# Fitting a minibinder to ribosomal RNA small subunit methyltransferase E

The surface we are concerned with belongs to a bacterial enzyme, ribosomal RNA small subunit methyltransferase E. It runs from a hydrophobic patch on the strands across several loops, where nonpolar side chains mingle with charged ones. A 71-residue helical minibinder covered this surface, and we will follow a ranked series of its variants.

The target sequence: MEEHFFHIHPDNLDHNQFTLSKEETQHFLKSLRGKKGDSLWLLDGLGTAYEGTVSGINGKSVSGIIKQVHPSYGESDYEIHLAIGLIKGNRMDFVLEKATELGVKSIQPLLLDRCVKKKLNMDRANRIVITAAKQSGRSYFPQVRDLINMTHWLDNLRGCYKIVCRFSGKKTLANALGKARIKVCMLIGPEGDFSENEIEQMKQAHVEFISLGPRRLRSETAAIVAISNLNQLIGDEG

The starting binder: MTLEEQLEVSRIAFSMFKAYYLANFGIDLDDPEEYEEKLGQPPEDPDGRNPGDIYQSFYREAERLVRELSQ

Predicted structure:
């Protein structure tokens, strides 16, 4: 049985019945050529998934019966929050998509001193993230936060272990983490490194600089590698 | 928990979540456009929590309540 993931607003659940939105009805009928009796997964985007069966199709409305509830479906009990400087469109899209698939809880774009790209289309970025979350079966839809600079990033994160991945970093991820951490805020350094001003701000804030190895990685590669490694280091240890 | 109880947890959790957003941010999550917008660009929470974290806090509280009432 193939898994089909749909967004459901919690208010469209009435006892054990669900009703798809207009948009998701079109997704079911047109894109998937769905029919009565089909199984589907409903993701509320807030951390709960539901399994259901379509019981009614009425022109512009698809409804059905919920069979099972799955709290925290597709989610870890630890948090990785990704920060990354703006990069060119398709590379940024790749980061948004793959970081979401890898389980990050939020994506914080930064306008760094050496960024060539200065703006991000927030509506498009959020649509990419929601699509990726749905396609990977995450019950939580991570958010793309508003664009900020280094100073604001350093000032605004509380209750998380802050690390910065940088080619010239002095520790590995494993050494930096030590004992298990349940909330990590990670900034991926650009290929051309941070500006001297940015490095000085981070040093004054006592962030942990880490290296992902002996080869210079493109930012999107570094993001994926770092997230994957964090999942193994934090999730594997419990 | 039975399926009925789990769905009750979800209803209570979302009701608490909506009340929190209205009280703390003045945001009416009964408006579908506000709901979709706030999934992508949430207001700043004083404790730095994401919407999912806030919701899951209420979900756990609702779960405890439903379990207690079912005994």

All structures here were computed, so every effect on binding is a prediction rather than a measurement.

At the start, the binder's first helix laid Leu3 and Leu7 on the strands and Phe14 between the target's His9 and Leu46. Its second helix also reached target His9, while its third lay along target Leu46 and Pro71. Each trial was built on the current lead and compared with it.

## Trial 1: G52Y

With G52Y installed, the design was predicted to be a superior binder. Gly52, in the binder's third helix, had only grazed the target's Leu46 and Tyr140. Tyrosine reached target Gly47, Glu75, Lys105 and Tyr140 and hydrogen-bonded to Ser72, while binder Asn50 gained a hydrogen bond to target Glu79. The ring probably filled space that glycine left empty. This variant became the current lead.

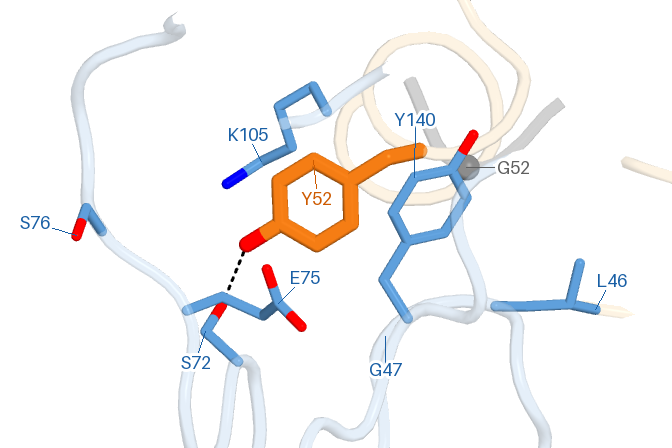
G52Y, with the old residue in gray, the new in orange, and target residues including Ser72, Lys105 and Tyr140 in blue. Each close-up shows one of several predicted models, with close polar atoms joined by dashes; the description keeps to bonds found in a majority of the models.

## Trial 2: Q6R+P51I

Q6R+P51I was binding-neutral in the prediction. On the binder's first helix, Arg6 kept glutamine's contact with target Val69 and added Pro71. On the third, Ile51 rested against target Tyr140, which proline had only brushed. Together these extra contacts brought no evident benefit, and the current lead stayed.

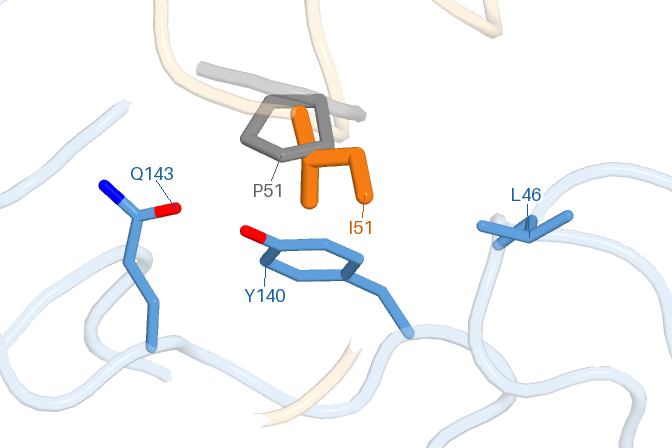
P51I beside the target's Leu46, Tyr140 and Gln143.

## Trial 3: E5D

With E5D swapped in, the modelled design ended up binding much like the current lead. Neither glutamate nor aspartate at this first-helix position kept in touch with the target. Shortening an unengaged side chain while preserving its charge presumably changed little, and Glu5 remained in the binder.

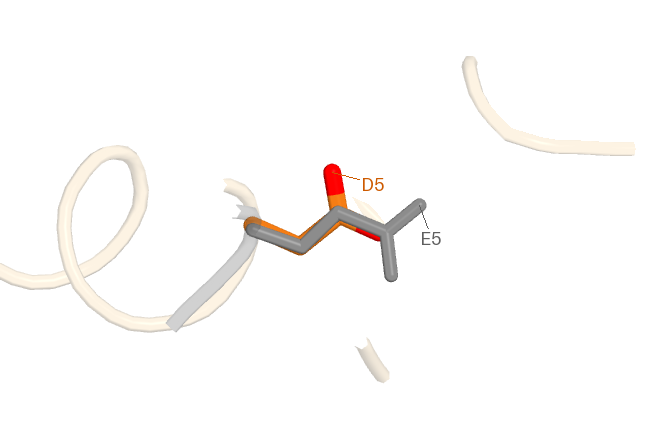
E5D, with no target residue near enough to be drawn.

## Trial 4: L3M+Y55R

When L3M+Y55R was made, binding was expected to be poorer. Binder Met3 kept leucine's contacts with target Ile66 and Lys67 but lost Gln68. In the third helix, Arg55 still touched target Leu46, adding Tyr140 and a hydrogen bond to the Phe141 backbone. Nearby, however, binder Asn50 and Tyr52 lost their hydrogen bonds to target Glu79 and Ser72. Arginine may have unsettled its neighbors, but either substitution could have been responsible, and neither was kept.

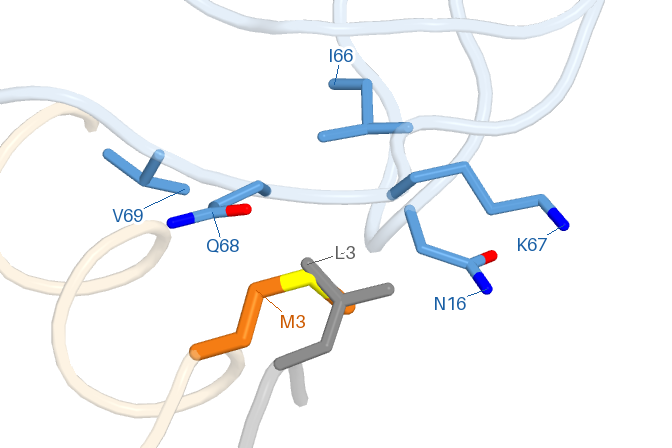
L3M near the target's Ile66, Lys67 and Gln68.

## Trial 5: D30S

Once D30S was in the sequence, predicted affinity was higher. Asp30, in a binder loop, had held its negative charge close to the target's Asp11. Serine, small and neutral, hydrogen-bonded to that same aspartate. Relief of repulsion was a likely explanation, perhaps helped by the new bond. D30S joined G52Y in the current lead.

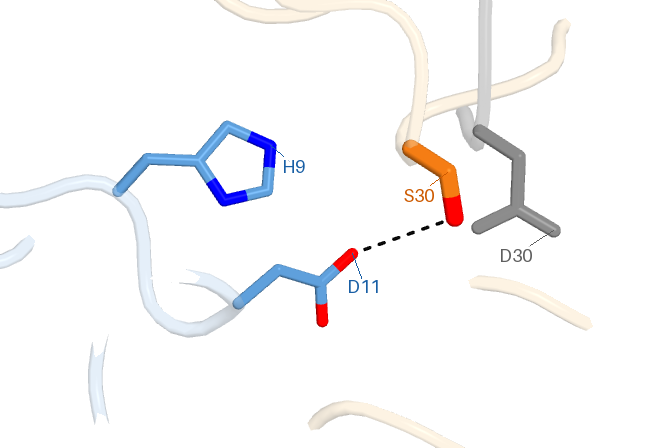
D30S beside the target's His9 and Asp11.

## Trial 6: Y52I+D53G

With Y52I+D53G installed, the design was computed to be an equivalent binder. Its Ile52 retained contact with target Lys105 and Tyr140 but gave up tyrosine's other partners, including Ser72. Removing binder Asp53 eliminated both an unfavorable approach to target Glu79 and a salt bridge to Lys183. Perhaps bulk against target Lys105 and Tyr140 was what position 52 chiefly needed, although the substitutions could also have offset each other. The current lead was retained.

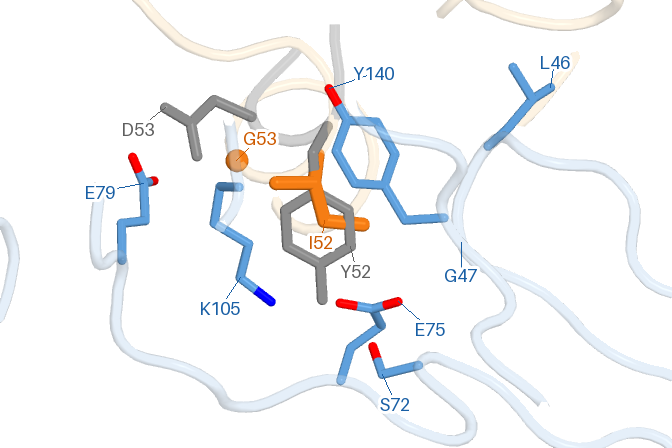
Y52I+D53G among target residues including Ser72, Glu79, Lys105 and Tyr140.

## Trial 7: Y35P+Y55H

Y35P+Y55H was predicted to be neutral for binding. Tyr35, in the binder's second helix, had touched target His7, His9, Pro10 and Leu46 and hydrogen-bonded to the Asp44 backbone. Proline held none of these. Meanwhile, binder His55 stayed against target Leu46 and added a hydrogen bond to its backbone, and binder Glu36 and Gln41 found hydrogen bonds of their own. Those gains may have compensated, but the pair was not carried forward.

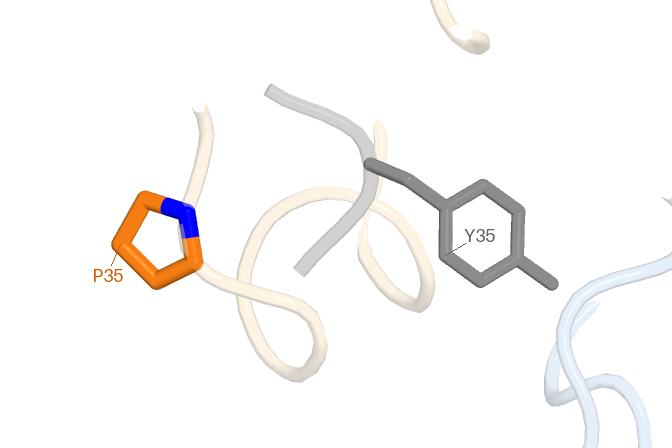
Y35P, with the old binder overlaid on the new pose and no target residue near enough to be drawn.

## Trial 8: D53A

Swapping in D53A left predicted binding about where it was. Like glycine before it, alanine at this third-helix position only skimmed target Glu79 and could form no salt bridge with Lys183. A repulsion and an attraction disappeared together, and plausibly cancelled. The current lead kept Asp53.

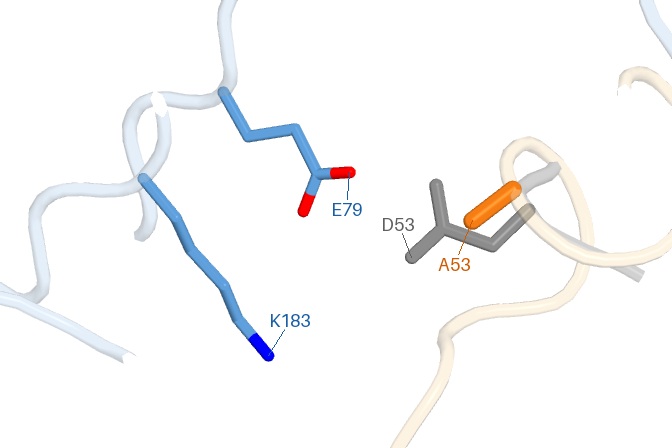
D53A with the target's Glu79 and Lys183.

## Trial 9: L3W+F14L

When L3W+F14L was made, binding was expected to be far poorer. Both substitutions lay on the binder's first helix. Trp3 stayed on target Ile66 and Lys67 but traded Gln68 for Asn16. Where binder Phe14 had spanned target His9, Pro10, Asp11 and Leu46, leucine reached only Pro10. Binder Leu7 also lost target Ile66. Losing the broad aromatic face could have been costly, as could crowding the strands with tryptophan, and this trial did not separate the two. Both were dropped.

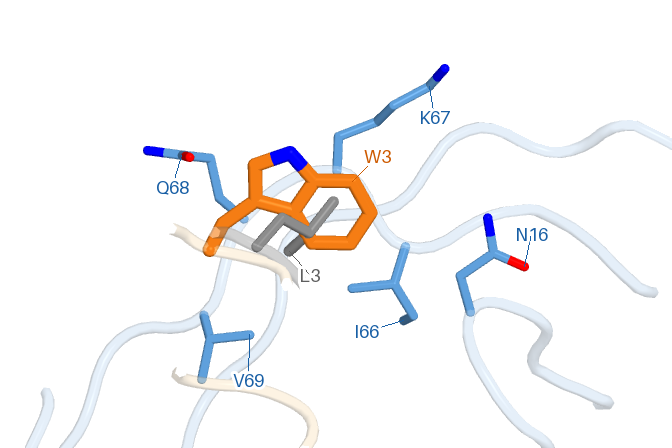
L3W near target residues including Asn16, Ile66, Lys67 and Gln68.

## Trial 10: F17W

Once F17W was in the sequence, computed affinity was essentially unchanged. Both rings leaned from the first helix onto target Leu46, so the larger one found no additional partner. Elsewhere, contacts mostly shuffled, with binder Leu39 exchanging target Leu46 for Phe141. The current lead kept Phe17.

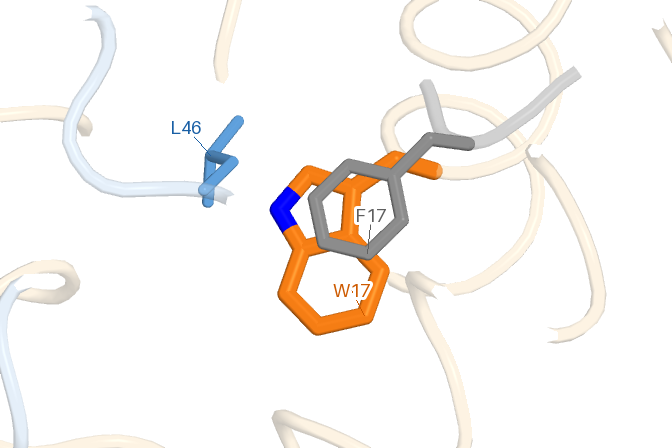
F17W beside the target's Leu46.

## Trial 11: L7M

With L7M installed, the design proved an equivalent binder in the model. Methionine preserved this first-helix position's contacts with target Tyr50 and Ile66, exchanging Asn16 and Val69 for Leu13 and His15. The patch seemed to accept either medium-sized hydrophobic side chain, and leucine stayed.

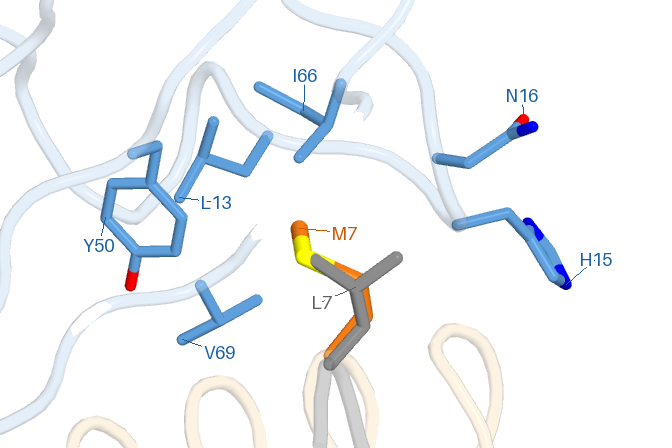
L7M among the target's Leu13, His15, Asn16, Tyr50, Ile66 and Val69.

## Trial 12: P42L+N50S

P42L+N50S was a predicted gain for binding. Both positions lay in the loop before the binder's third helix. Pro42 had rested against target Gln143, whereas Leu42 used its backbone to hydrogen-bond with target Gln143 and Arg145. Binder Gly40 also gained a backbone-to-backbone hydrogen bond with target Val144, and binder Ser50 preserved asparagine's bond to target Glu79.

Proline restricts the backbone and lacks an amide hydrogen, so replacing it may have let the loop settle along the target, though neither substitution was tested alone. The gain came despite lost salt bridges from binder Glu44 and Asp53, and the loss of binder Ser30's hydrogen bond to target Asp11. Both substitutions entered the current lead.

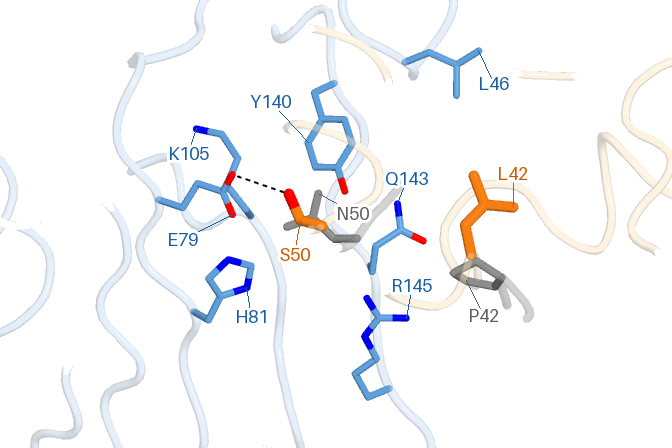
P42L+N50S with target residues including Glu79, Gln143 and Arg145.

## Trial 13: Y35F

With Y35F swapped in, the design was predicted to bind just like the current lead. Without its hydroxyl, this second-helix residue lost hydrogen bonds to target His7 and the Asp44 backbone. The ring still lay against target His7, His9 and Pro10, and added Leu46. The hydroxyl appeared dispensable, but with nothing gained, tyrosine stayed.

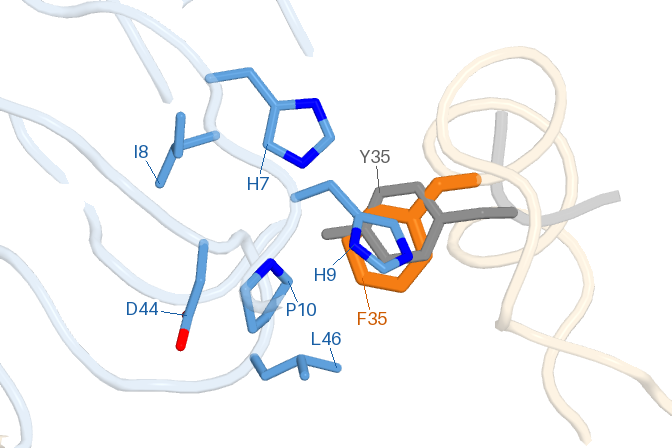
Y35F beside target residues including His7, His9, Pro10, Asp44 and Leu46.

## Trial 14: Y55V

When Y55V was made, modelled binding was poorer. In the current lead, Tyr55 reached from the third helix to cover target Leu46 and Gly47 and hydrogen-bond with Asp44 and Thr48. Valine kept only the Leu46 contact. It was probably too short and too nonpolar for this site, where histidine, another polar ring, had been tolerated as part of a pair. Tyrosine was retained.

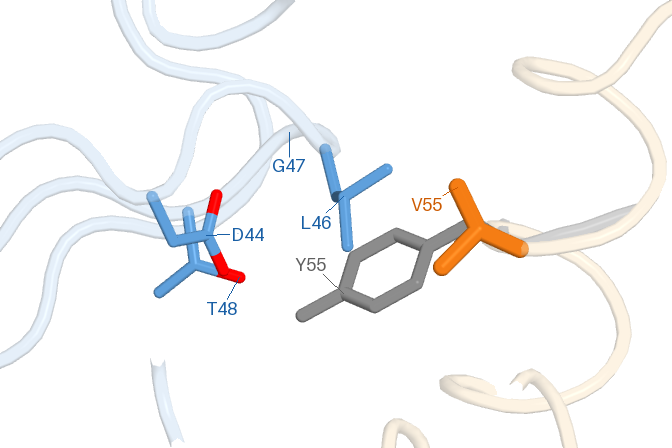
Y55V with the target's Asp44, Leu46, Gly47 and Thr48.

## Trial 15: F14W

Once F14W was in the sequence, expected affinity was about the same. Tryptophan covered target His9, Pro10, Asp11 and Leu46, as phenylalanine had, and added a hydrogen bond to Asp11. Binder Leu29, meanwhile, lost its backbone hydrogen bond to target His9. Either aromatic side chain apparently served this first-helix position, and the current lead stood.

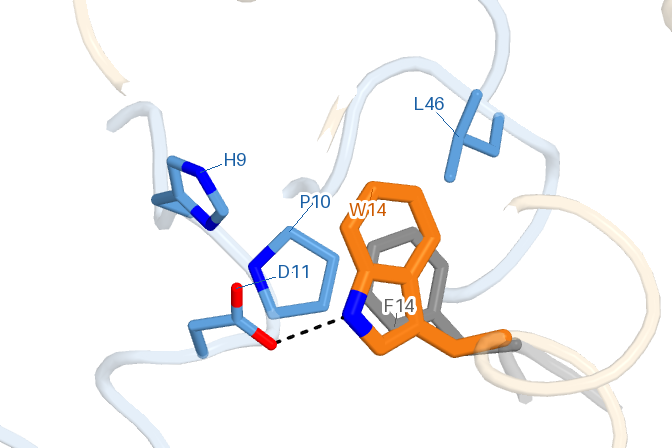
F14W among the target's His9, Pro10, Asp11 and Leu46.

## G52Y+D30S+P42L+N50S, and what the target wanted

The best design overall came from trial 12, and was predicted, with a confidently modelled interface, to bind far better than the start.

Its sequence: MTLEEQLEVSRIAFSMFKAYYLANFGIDLSDPEEYEEKLGQLPEDPDGRSPYDIYQSFYREAERLVRELSQ

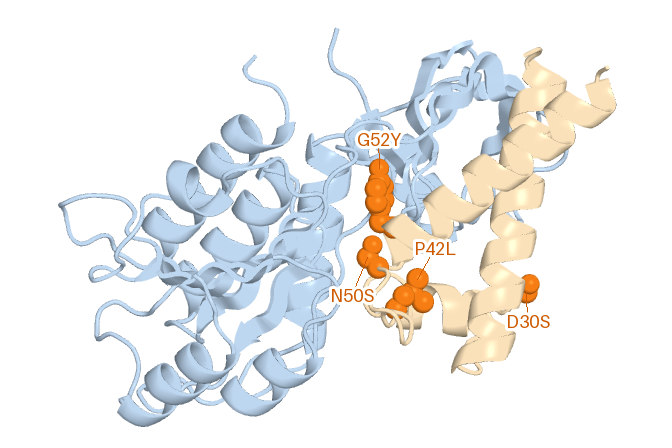
The whole complex, with the target in pale blue, the binder in pale orange, and side chains that differ from the start as orange spheres.

So what did this target want? The predictions favored a hydrophobic first helix, with leucine at binder position 3 and leucine or methionine at 7 against target Ile66, and aromatic rings at 14 and 17 around target Leu46. On the third helix, they favored bulk at 52 against target Lys105 and Tyr140, and a ring capable of hydrogen bonding at 55. In the loops, they favored a neutral, polar residue at 30 beside target Asp11, and binder Leu42 together with Ser50, with the backbone hydrogen-bonded along target Gln143 to Arg145.

They argued against a negative charge at binder position 30, glycine at 52 and valine at 55, and against the pairs L3M+Y55R and, especially, L3W+F14L. Enlarging a ring that already covered its site, as at 14 or 17, brought no predicted benefit.